User: The target is a metal-dependent phosphohydrolase from Denitromonas halophila.

Target sequence: MIDAAIWFHDAIYNPTRRDNEARSADLATEYLSGIGWSDDACRRVASLIQMTAKHAAPPGDYDAALLMDLDLSILAAEPSAYDDYVDRIRREYAHVSDDVFGAGRQAFITHLLARTHIYATPALFEAWEGLARRNLERERRVLTGGGYA

Starting antibody Fv: VH: QVQLVQSGAEVKKPGASVKVSCKASGYNFDDYFMSWVRQAPGQGIEWMGWIIPLIGKTNYAQKVQGRVTMTTDRSTSTAYMDLRSLRSDDTAVYYCARLVVPIDIDKNYPDGFDVWGQGTTVTVSS VL: DVVMTQSPLSLPVTLGQPASISCRSSQSLLNRFGYTFLNWFQQRPGQSPRRLIYKVSNRDSGVPDRFSGSGSGTDFTLKISRVEAEDVGFYYCMQSRYKRYTFGGGTKVEIK

Backbone model:
């Protein structure tokens, strides 16, 4: 999570950029396309970024929030892609027992759901907040109903 | 540097309760479970349970189920272990130790009890 | 709960000589992904326990290479290739495979 956000932060601060909203929309498109999102989904996000441009915040602050939100993009994926992500996470933590992994995952989900906003930028809040909360609540029900097998 | 500093020694009578504290520093308290173990004089180590500071969920050993309560104060990064209805065989050194919590894809923590408190001697005598 | 059995209970050793401690679990500590949840701890006199080895054979940071772990399934061994005076104390195996963690009874290593 942090490593990806740091890499994108460095890329955003290129001094040749002139249109912050278009640049942020392009960054989001490149990120999402690179992890396999459809052209239509990328266009929808890019349009929302341009339509909801931040007028009061400095460009660095907006782009930092955008990078943090993009790092959480998988939470808003289609249910099957979300479930594949959960399986990948379990395998990434194969060295952790089922009881500890399940408890830690439950803590992570509960912490995210306790926030008033998972996504900080207006564009990604509009696009993704509801989707992410539905996925997270579905996984939480699985965890409290029996955990991972 | 990561540290766990426990409260001082306690002397208690049978039937009383004891509450041991464990203050954590040098890491994000919410990223790890806190575990408690004890060691009676001249005996081996007995696991008592763990707590998840972020959500307050606990898991207790069978032997102390019903007599132990583990809590945390996240604002002070402090864990507590409260053992009730003390008996002479509860005389022991009590340790806190942190336990790895995997919370997302970007975190890769070592597992097991990597950092231990200095221990708190609890003596139960009539 | 999983019973962890250590042997020997007391291990007098000569400085510079090897030492070997056995640990057996009542159930396999292997998970479905191929990891084995067996840990070794050292407790020097008057000190808190210290993790030596996790996942059977991985030395913790700062643990000398004279310590090694091996084994699989239910049978595990901690070896000290050349015992030094600072190695005196108790050694415990512990399983973290299952919901309730359990320790072995301990092995006292002492210089004879």
């Amino acid at each position: 999570m942090i490593d990806a956000a740091i890499w994108f932060h460095d890329a955003i601060y290129n001094p040749t950029r002139r249109d912050n909203e278009a640049r942020s929309a392009d960054l989001a498109t490149e990120y999402l396309s690179g992890i396999g999102w459809s052209d239509d989904a990328c266009r929808r996000v890019a349009s929302l970024i341009q339509m909801t441009a931040k007028h009061a915040a400095p460009p660095g602050d907006y782009d930092a929030a955008l990078l943090m939100d993009l790092d959480l993009s998988i939470l808003a994926a289609e249910p099957s892609a979300y479930d594949d992500y959960v399986d990948r996470i379990r395998r990434e933590y194969a060295h952790v027992s089922d009881d500890v992994f399940g408890a830690g995952r439950q803590a992570f989900i509960t912490h995210l759901l306790a926030r008033t906003h998972i996504y900080a930028t207006p564009a990604l809040f509009e696009a993704w907040e509801g989707l992410a909360r539905r996925n997270l609540e579905r996984e939480r029900r699985v965890l409290t109903g029996g955990g991972y097998a | 540097q990561v540290q766990l500093v426990q409260s001082g020694a306690e002397v208690k009578k049978p039937g009383a309760s004891v509450k041991v504290s464990c203050k954590a520093s040098g890491y994000n308290f919410d990223d790890y479970f806190m575990s408690w173990v004890r060691q009676a004089p001249g005996q081996g180590i007995e696991w008592m349970g763990w707590i998840i500071p972020l959500i307050g969920k606990t898991n207790y050993a069978q032997k102390v189920q019903g007599r132990v309560t583990m809590t945390t104060d996240r604002s002070t990064s402090t864990a507590y272990m409260d053992l009730r209805s003390l008996r002479s065989d509860d005389t022991a050194v009590y340790y806190c130790a942190r336990l790895v919590v995997p919370i997302d894809i970007d975190k890769n923590y070592p597992d097991g009890f990597d950092v231990w408190g200095q221990g708190t001697t609890v003596t139960v005598s009539s | 709960d999983v019973v962890m059995t250590q042997s020997p209970l007391s291990l007098p050793v000569t400085l510079g000589q090897p030492a070997s401690i056995s640990c057996r679990s009542s159930q396999s500590l292997l998970n479905r992904f191929g990891y084995t949840f067996l840990n070794w701890f050292q407790q020097r006199p008057g000190q808190s326990p210290r993790r030596l080895i996790y996942k059977v054979s991985n030395r913790d940071s700062g643990v000398p290479d004279r310590f090694s772990g091996s084994g699989s399934g239910t049978d595990f061994t901690l070896k000290i290739s050349r015992v030094e005076a600072e190695d005196v104390g108790f050694y415990y195996c512990m399983q973290s495979r299952y919901k309730r963690y359990t320790f072995g009874g301990g092995t006292k290593v002492e210089i004879k």

Reply: All structures and binding effects here are computed, and none has been tested experimentally.

User: Numbering each chain sequentially, the first mutant changes HC Pro102 to Ala, Ile103 to Lys, Asp104 to Glu and Ile105 to Pro in CDR-H3. Pro102 contacts target Tyr93, Val96 and Phe101, the isoleucines meet target Phe108 and Ile89 respectively, and Asp104 makes a backbone hydrogen bond with target Tyr93. Is binding predicted to strengthen, weaken or hold?

Reply: It strengthens, by this estimate, and becomes the running best. HC Lys103 takes over the backbone bond, Ala102 touches target Tyr93, Pro105 rests on target Glu92 and Tyr93, and Glu104 makes little contact. Proline's rigidity may help settle the loop there.

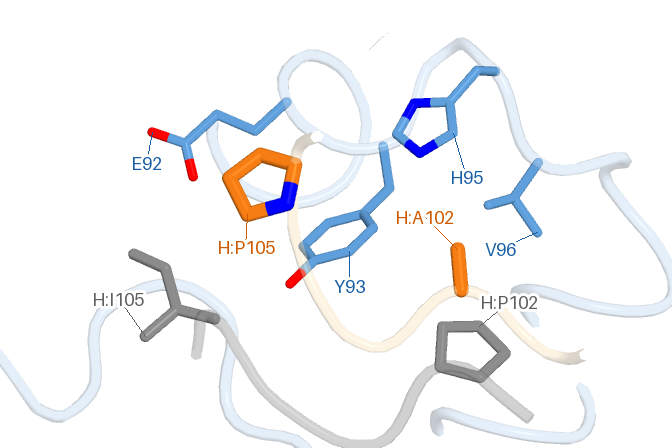
HC Pro102 to Ala and Ile105 to Pro near target Glu92, Tyr93, His95 and Val96, with old side chains gray, new orange and target blue. These views use one predicted model apiece and draw its polar contacts as dashes; the text goes by what most predictions agree on, which may be fewer bonds.

User: Categorise HC Ala102 to Pro with Pro105 to Val. Both currently touch target Tyr93, and Pro105 also meets target Glu92.

Reply: Predicted to be affinity-reducing, so both are dropped. HC Pro102 adds target Val96, but Val105 only grazes target Tyr93, suggesting that proline fits better at HC 105.

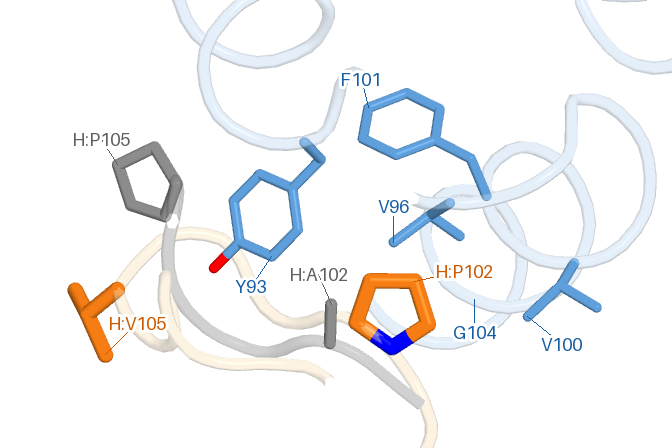
HC Ala102 to Pro and Pro105 to Val near target Tyr93 and Val96.

User: Tag HC Tyr109 to Asn with LC Tyr101 to Gly as better, worse or tie. The tyrosines brush target His95 and Val100, respectively.

Reply: Worse, as predicted, and set aside. Neither replacement holds a contact, and HC Lys103 loses its backbone bond. The rings may support the surrounding loops.

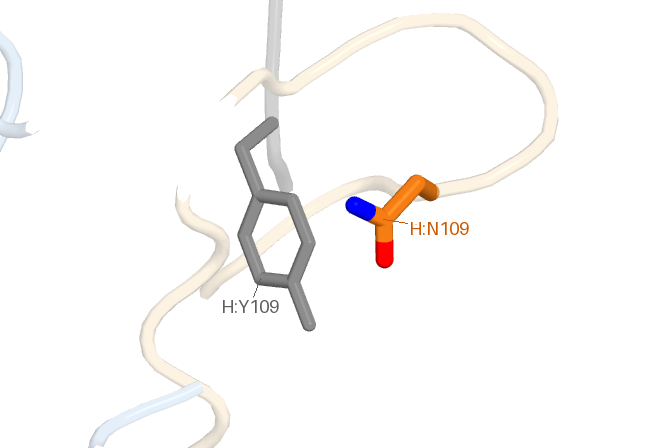
HC Tyr109 to Asn, with no target residue close enough to draw.

User: How does HC Lys103 to Ile with Tyr109 to Gln compare with the running best? Lys103 bonds to target Tyr93, and Tyr109 skims target His95.

Reply: It falls short in predicted affinity. HC Gln109 still skims target His95, but Ile103 loses contact, and HC Asp106 loses its backbone bond to target His95. Isoleucine branches near the backbone, which may disturb the loop.

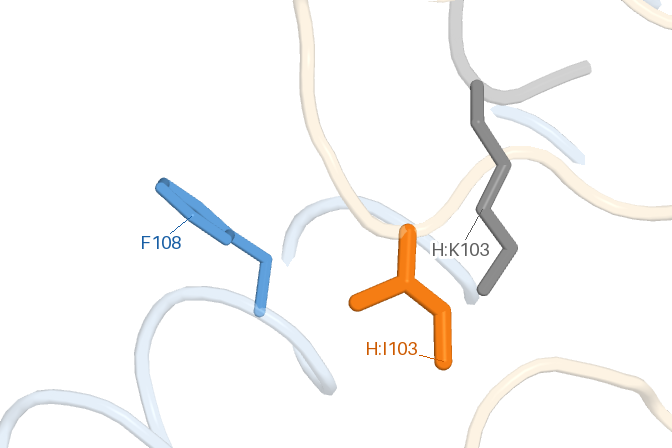
HC Lys103 to Ile near target Phe108.

User: Take HC Leu54 to Asp, Ala102 to Pro and Lys103 to Phe, with LC Arg97 to Lys. Leu54 contacts target Ala107 and His111, Ala102 and Lys103 engage target Tyr93, and Arg97 grazes target Ser97 through Asp99. What is your estimate?

Reply: Binding is about preserved, by this estimate, so the running best stays. HC Asp54 holds no contact, Pro102 meets target His95 and Val96, and LC Lys97 grazes target Ser97. HC Phe103 keeps the backbone bond, which therefore does not require lysine.

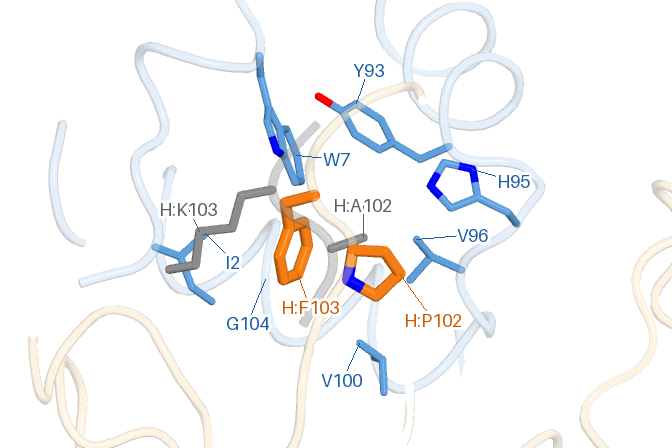
HC Ala102 to Pro and Lys103 to Phe near target Tyr93, His95 and Val96.

User: Categorise HC Phe33 to Asp, Leu99 to Arg, Ala102 to Pro and Pro110 to Ser. Phe33 covers target Val100 and Ala103, Ala102 touches target Tyr93, and the others lack stable contacts.

Reply: Strongly affinity-reducing, by prediction, and discarded. The complex cannot be modelled reliably. A charge against that nonpolar patch is a plausible cause, though no mutation is isolated.

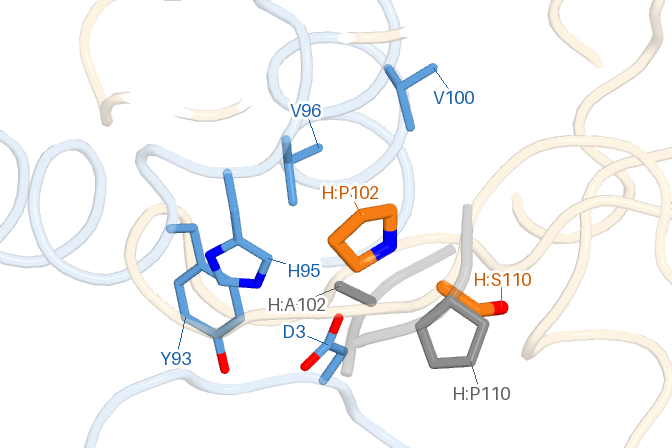
HC Ala102 to Pro and Pro110 to Ser, overlaid on the earlier pose near target Tyr93, His95 and Val96.

User: Tag HC Leu54 to Ile, Ile55 to Phe and Lys103 to Val. Leu54 and Ile55 share target Ala107 and reach target His111 and Thr110 respectively, while Lys103 bonds to target Tyr93.

Reply: Far worse in the prediction, and also discarded. No dependable pose emerges. HC Phe55 might crowd the target helix, or branched Val103 might distort its loop.

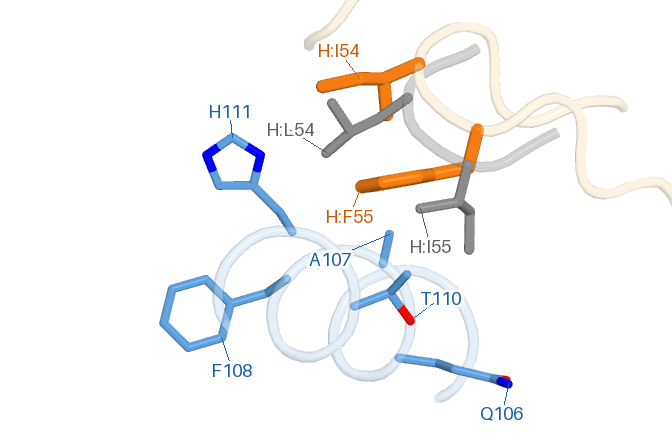
HC Leu54 to Ile and Ile55 to Phe near target Ala107, Thr110 and His111.

User: How does HC Ile52 to Phe with LC Arg97 to Lys compare? Ile52 contacts target Ala103, and Arg97 lightly touches target Ser97 through Asp99.

Reply: It is predicted to outperform the running best and replaces it. HC Phe52 spans target Ala103 and Ala107, while LC Lys97 stays peripheral. The small alanines probably leave room for a flat ring.

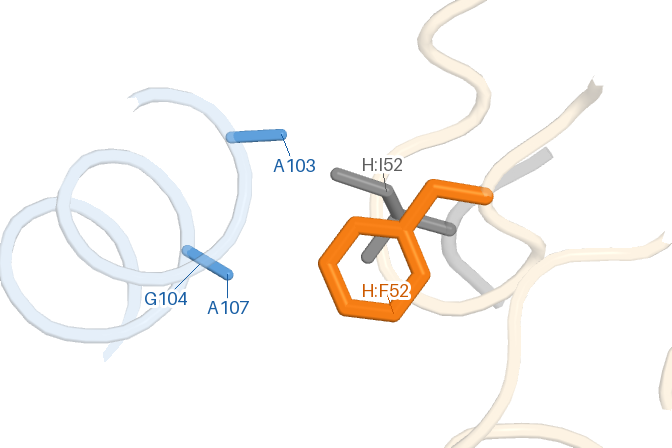
HC Ile52 to Phe near target Ala103, Gly104 and Ala107.

User: What is your estimate for HC Ala102 to Trp with LC Tyr35 to Gln and Lys55 to His? Ala102 now grazes target Tyr93, His95 and Val96, Tyr35 covers target Ala94 and His95, and Lys55 hydrogen-bonds to target His95's backbone.

Reply: Binding weakens, by this estimate, so none is kept. HC Trp102 reaches target Trp7 and Gly104, but HC Lys103 and Asp106 lose their backbone bonds. LC Gln35 retains only target His95, which LC His55 hardly reaches. Bulk and lost bonds may together loosen the grip on this target loop.

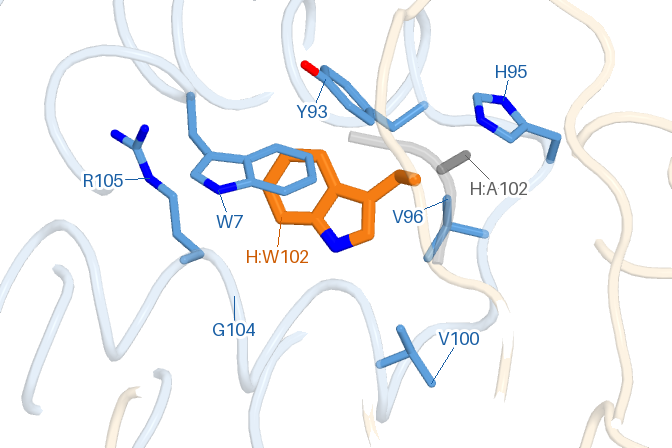
HC Ala102 to Trp near target Trp7, Tyr93 and Gly104.

User: Categorise HC Glu104 to Thr with LC Phe37 to Trp and Lys99 to Arg. Glu104 brushes target Tyr93 and His95, Phe37 covers target His95 through Ser97, and Lys99 has packing and a backbone bond with target Asp99.

Reply: Predicted to be strongly affinity-reducing, and dropped. LC Arg99 nearly loses target Asp99, yet Trp37 keeps the same partners and HC Thr104 gains a backbone bond to target His95. The contacts do not explain so large a fall.

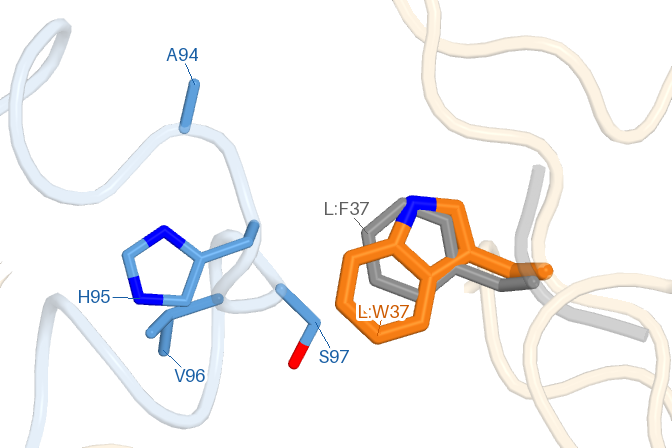
LC Phe37 to Trp near target His95, Val96 and Ser97.

User: Tag HC Lys57 to Leu, Val100 to Lys and Ala102 to Pro. Lys57 touches target Ala103 and hydrogen-bonds to target Gln106, HC Val100 has no lasting contact, and Ala102 grazes target Tyr93, His95 and Val96.

Reply: Better, by prediction, making a new running best. HC Leu57 keeps only target Ala103, and Lys100 brushes target Val100. HC Pro102 contacts target Tyr93 and Val96, Glu104 gains a backbone bond to target Tyr93, and Tyr109 settles on target His95 and Val96. CDR-H3 seems better seated, though Pro102's mixed history denies it sole credit.

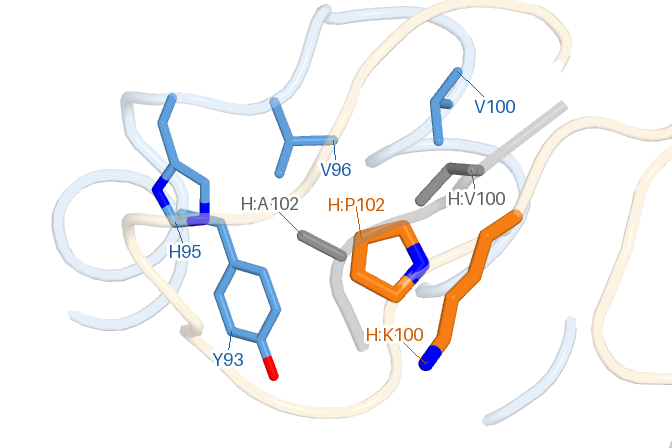
HC Ala102 to Pro and Val100 to Lys near target Tyr93, Val96 and Val100.

User: How does HC Phe33 to Leu, Phe52 to Leu and Asn108 to Asp compare? Phe33 covers target Val100 and Ala103, Phe52 covers target Ala103 and Ala107, and Asn108 holds no contact.

Reply: It closely matches the running best in predicted affinity and is not adopted. Both leucines make less contact, and HC Asp108 stays free. A new hydrogen bond from HC Trp50 to target Asp99 may compensate.

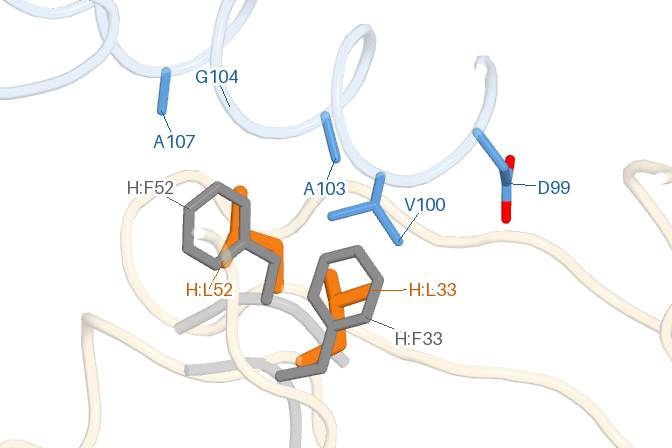
HC Phe33 to Leu and Phe52 to Leu near target Val100, Ala103 and Ala107.

User: What is your estimate for HC Leu54 to Asp with LC Ser96 to Thr? Leu54 touches target Ala107, and Ser96 skims target Ser97.

Reply: Binding strengthens, by this estimate, and both carry forward. HC Asp54 hydrogen-bonds to target His111, a natural partner for a carboxylate. It made no contact in the earlier mutant, so context seems to matter. LC Thr96 grazes target Ser97 and Asp99, while HC Trp50 and LC Tyr101 replace LC Lys99 in bonding to target Asp99, which may also help.

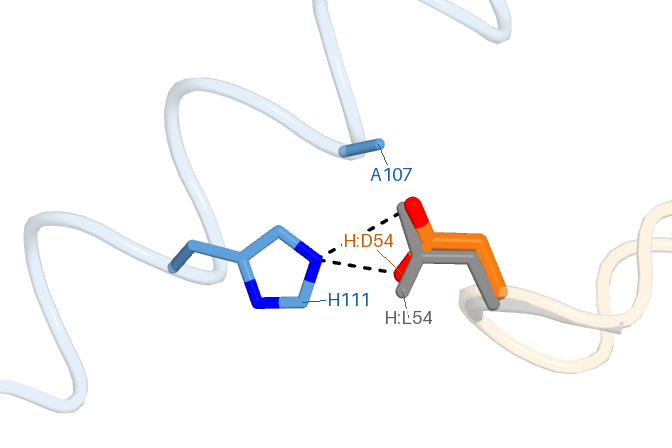
HC Leu54 to Asp near target Ala107 and His111.

User: Categorise HC Phe33 to Trp with LC Tyr35 to Trp. Phe33 covers target Val100 and Ala103, and Tyr35 covers target Ala94 and His95.

Reply: Affinity-reducing, by prediction, so the running best stands. Both tryptophans keep those partners, and HC Trp33 adds target Asp99. Its bulk may displace HC Trp50 and LC Tyr101, which lose their bonds to that aspartate, although LC Lys99 regains one.

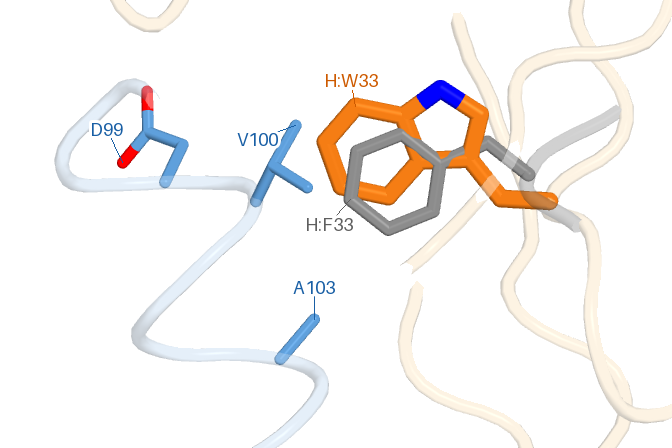
HC Phe33 to Trp near target Asp99, Val100 and Ala103.

User: Which design is best overall, and what does this target want?

Reply: The design completed by HC Asp54 and LC Thr96 is predicted to bind far better than the start.

Final sequence: VH: QVQLVQSGAEVKKPGASVKVSCKASGYNFDDYFMSWVRQAPGQGIEWMGWIFPDIGLTNYAQKVQGRVTMTTDRSTSTAYMDLRSLRSDDTAVYYCARLKVPKEPDKNYPDGFDVWGQGTTVTVSS VL: DVVMTQSPLSLPVTLGQPASISCRSSQSLLNRFGYTFLNWFQQRPGQSPRRLIYKVSNRDSGVPDRFSGSGSGTDFTLKISRVEAEDVGFYYCMQTKYKRYTFGGGTKVEIK

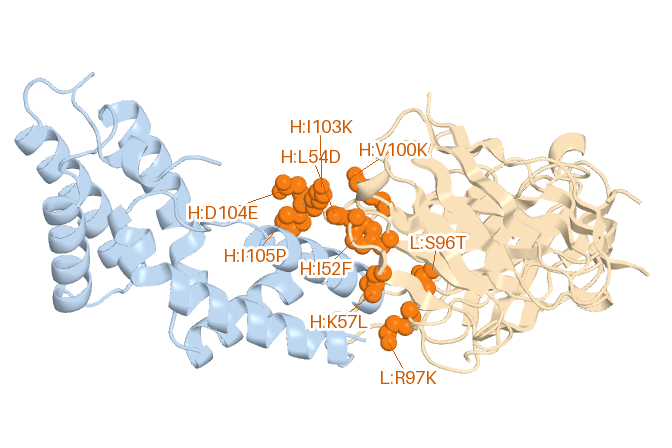
The final complex, with target pale blue, binder pale orange and mutated side chains as orange spheres.

The predictions favor gripping target Tyr93 through Ser97 with backbone bonds from HC 103, 104 and 106, prolines at HC 102 and 105, and aromatic rings at HC 109 and LC 33, 35 and 37. LC Asn31 and Lys55 add bonds to the target backbone.

Along the adjoining helix, they favor nonpolar cover for target Val100, Ala103 and Ala107 from HC Phe33, Phe52, Ile55 and Leu57. Polar partners flank that patch: HC Trp50 and LC Tyr101 for target Asp99, and HC Asp54 for target His111.

With the caveat that mutations came in groups, the predictions argue against charge at HC 33, isoleucine or valine at HC 103, removing tyrosine from HC 109, and forcing tryptophan into HC 33 or 102 or LC 35 or 37.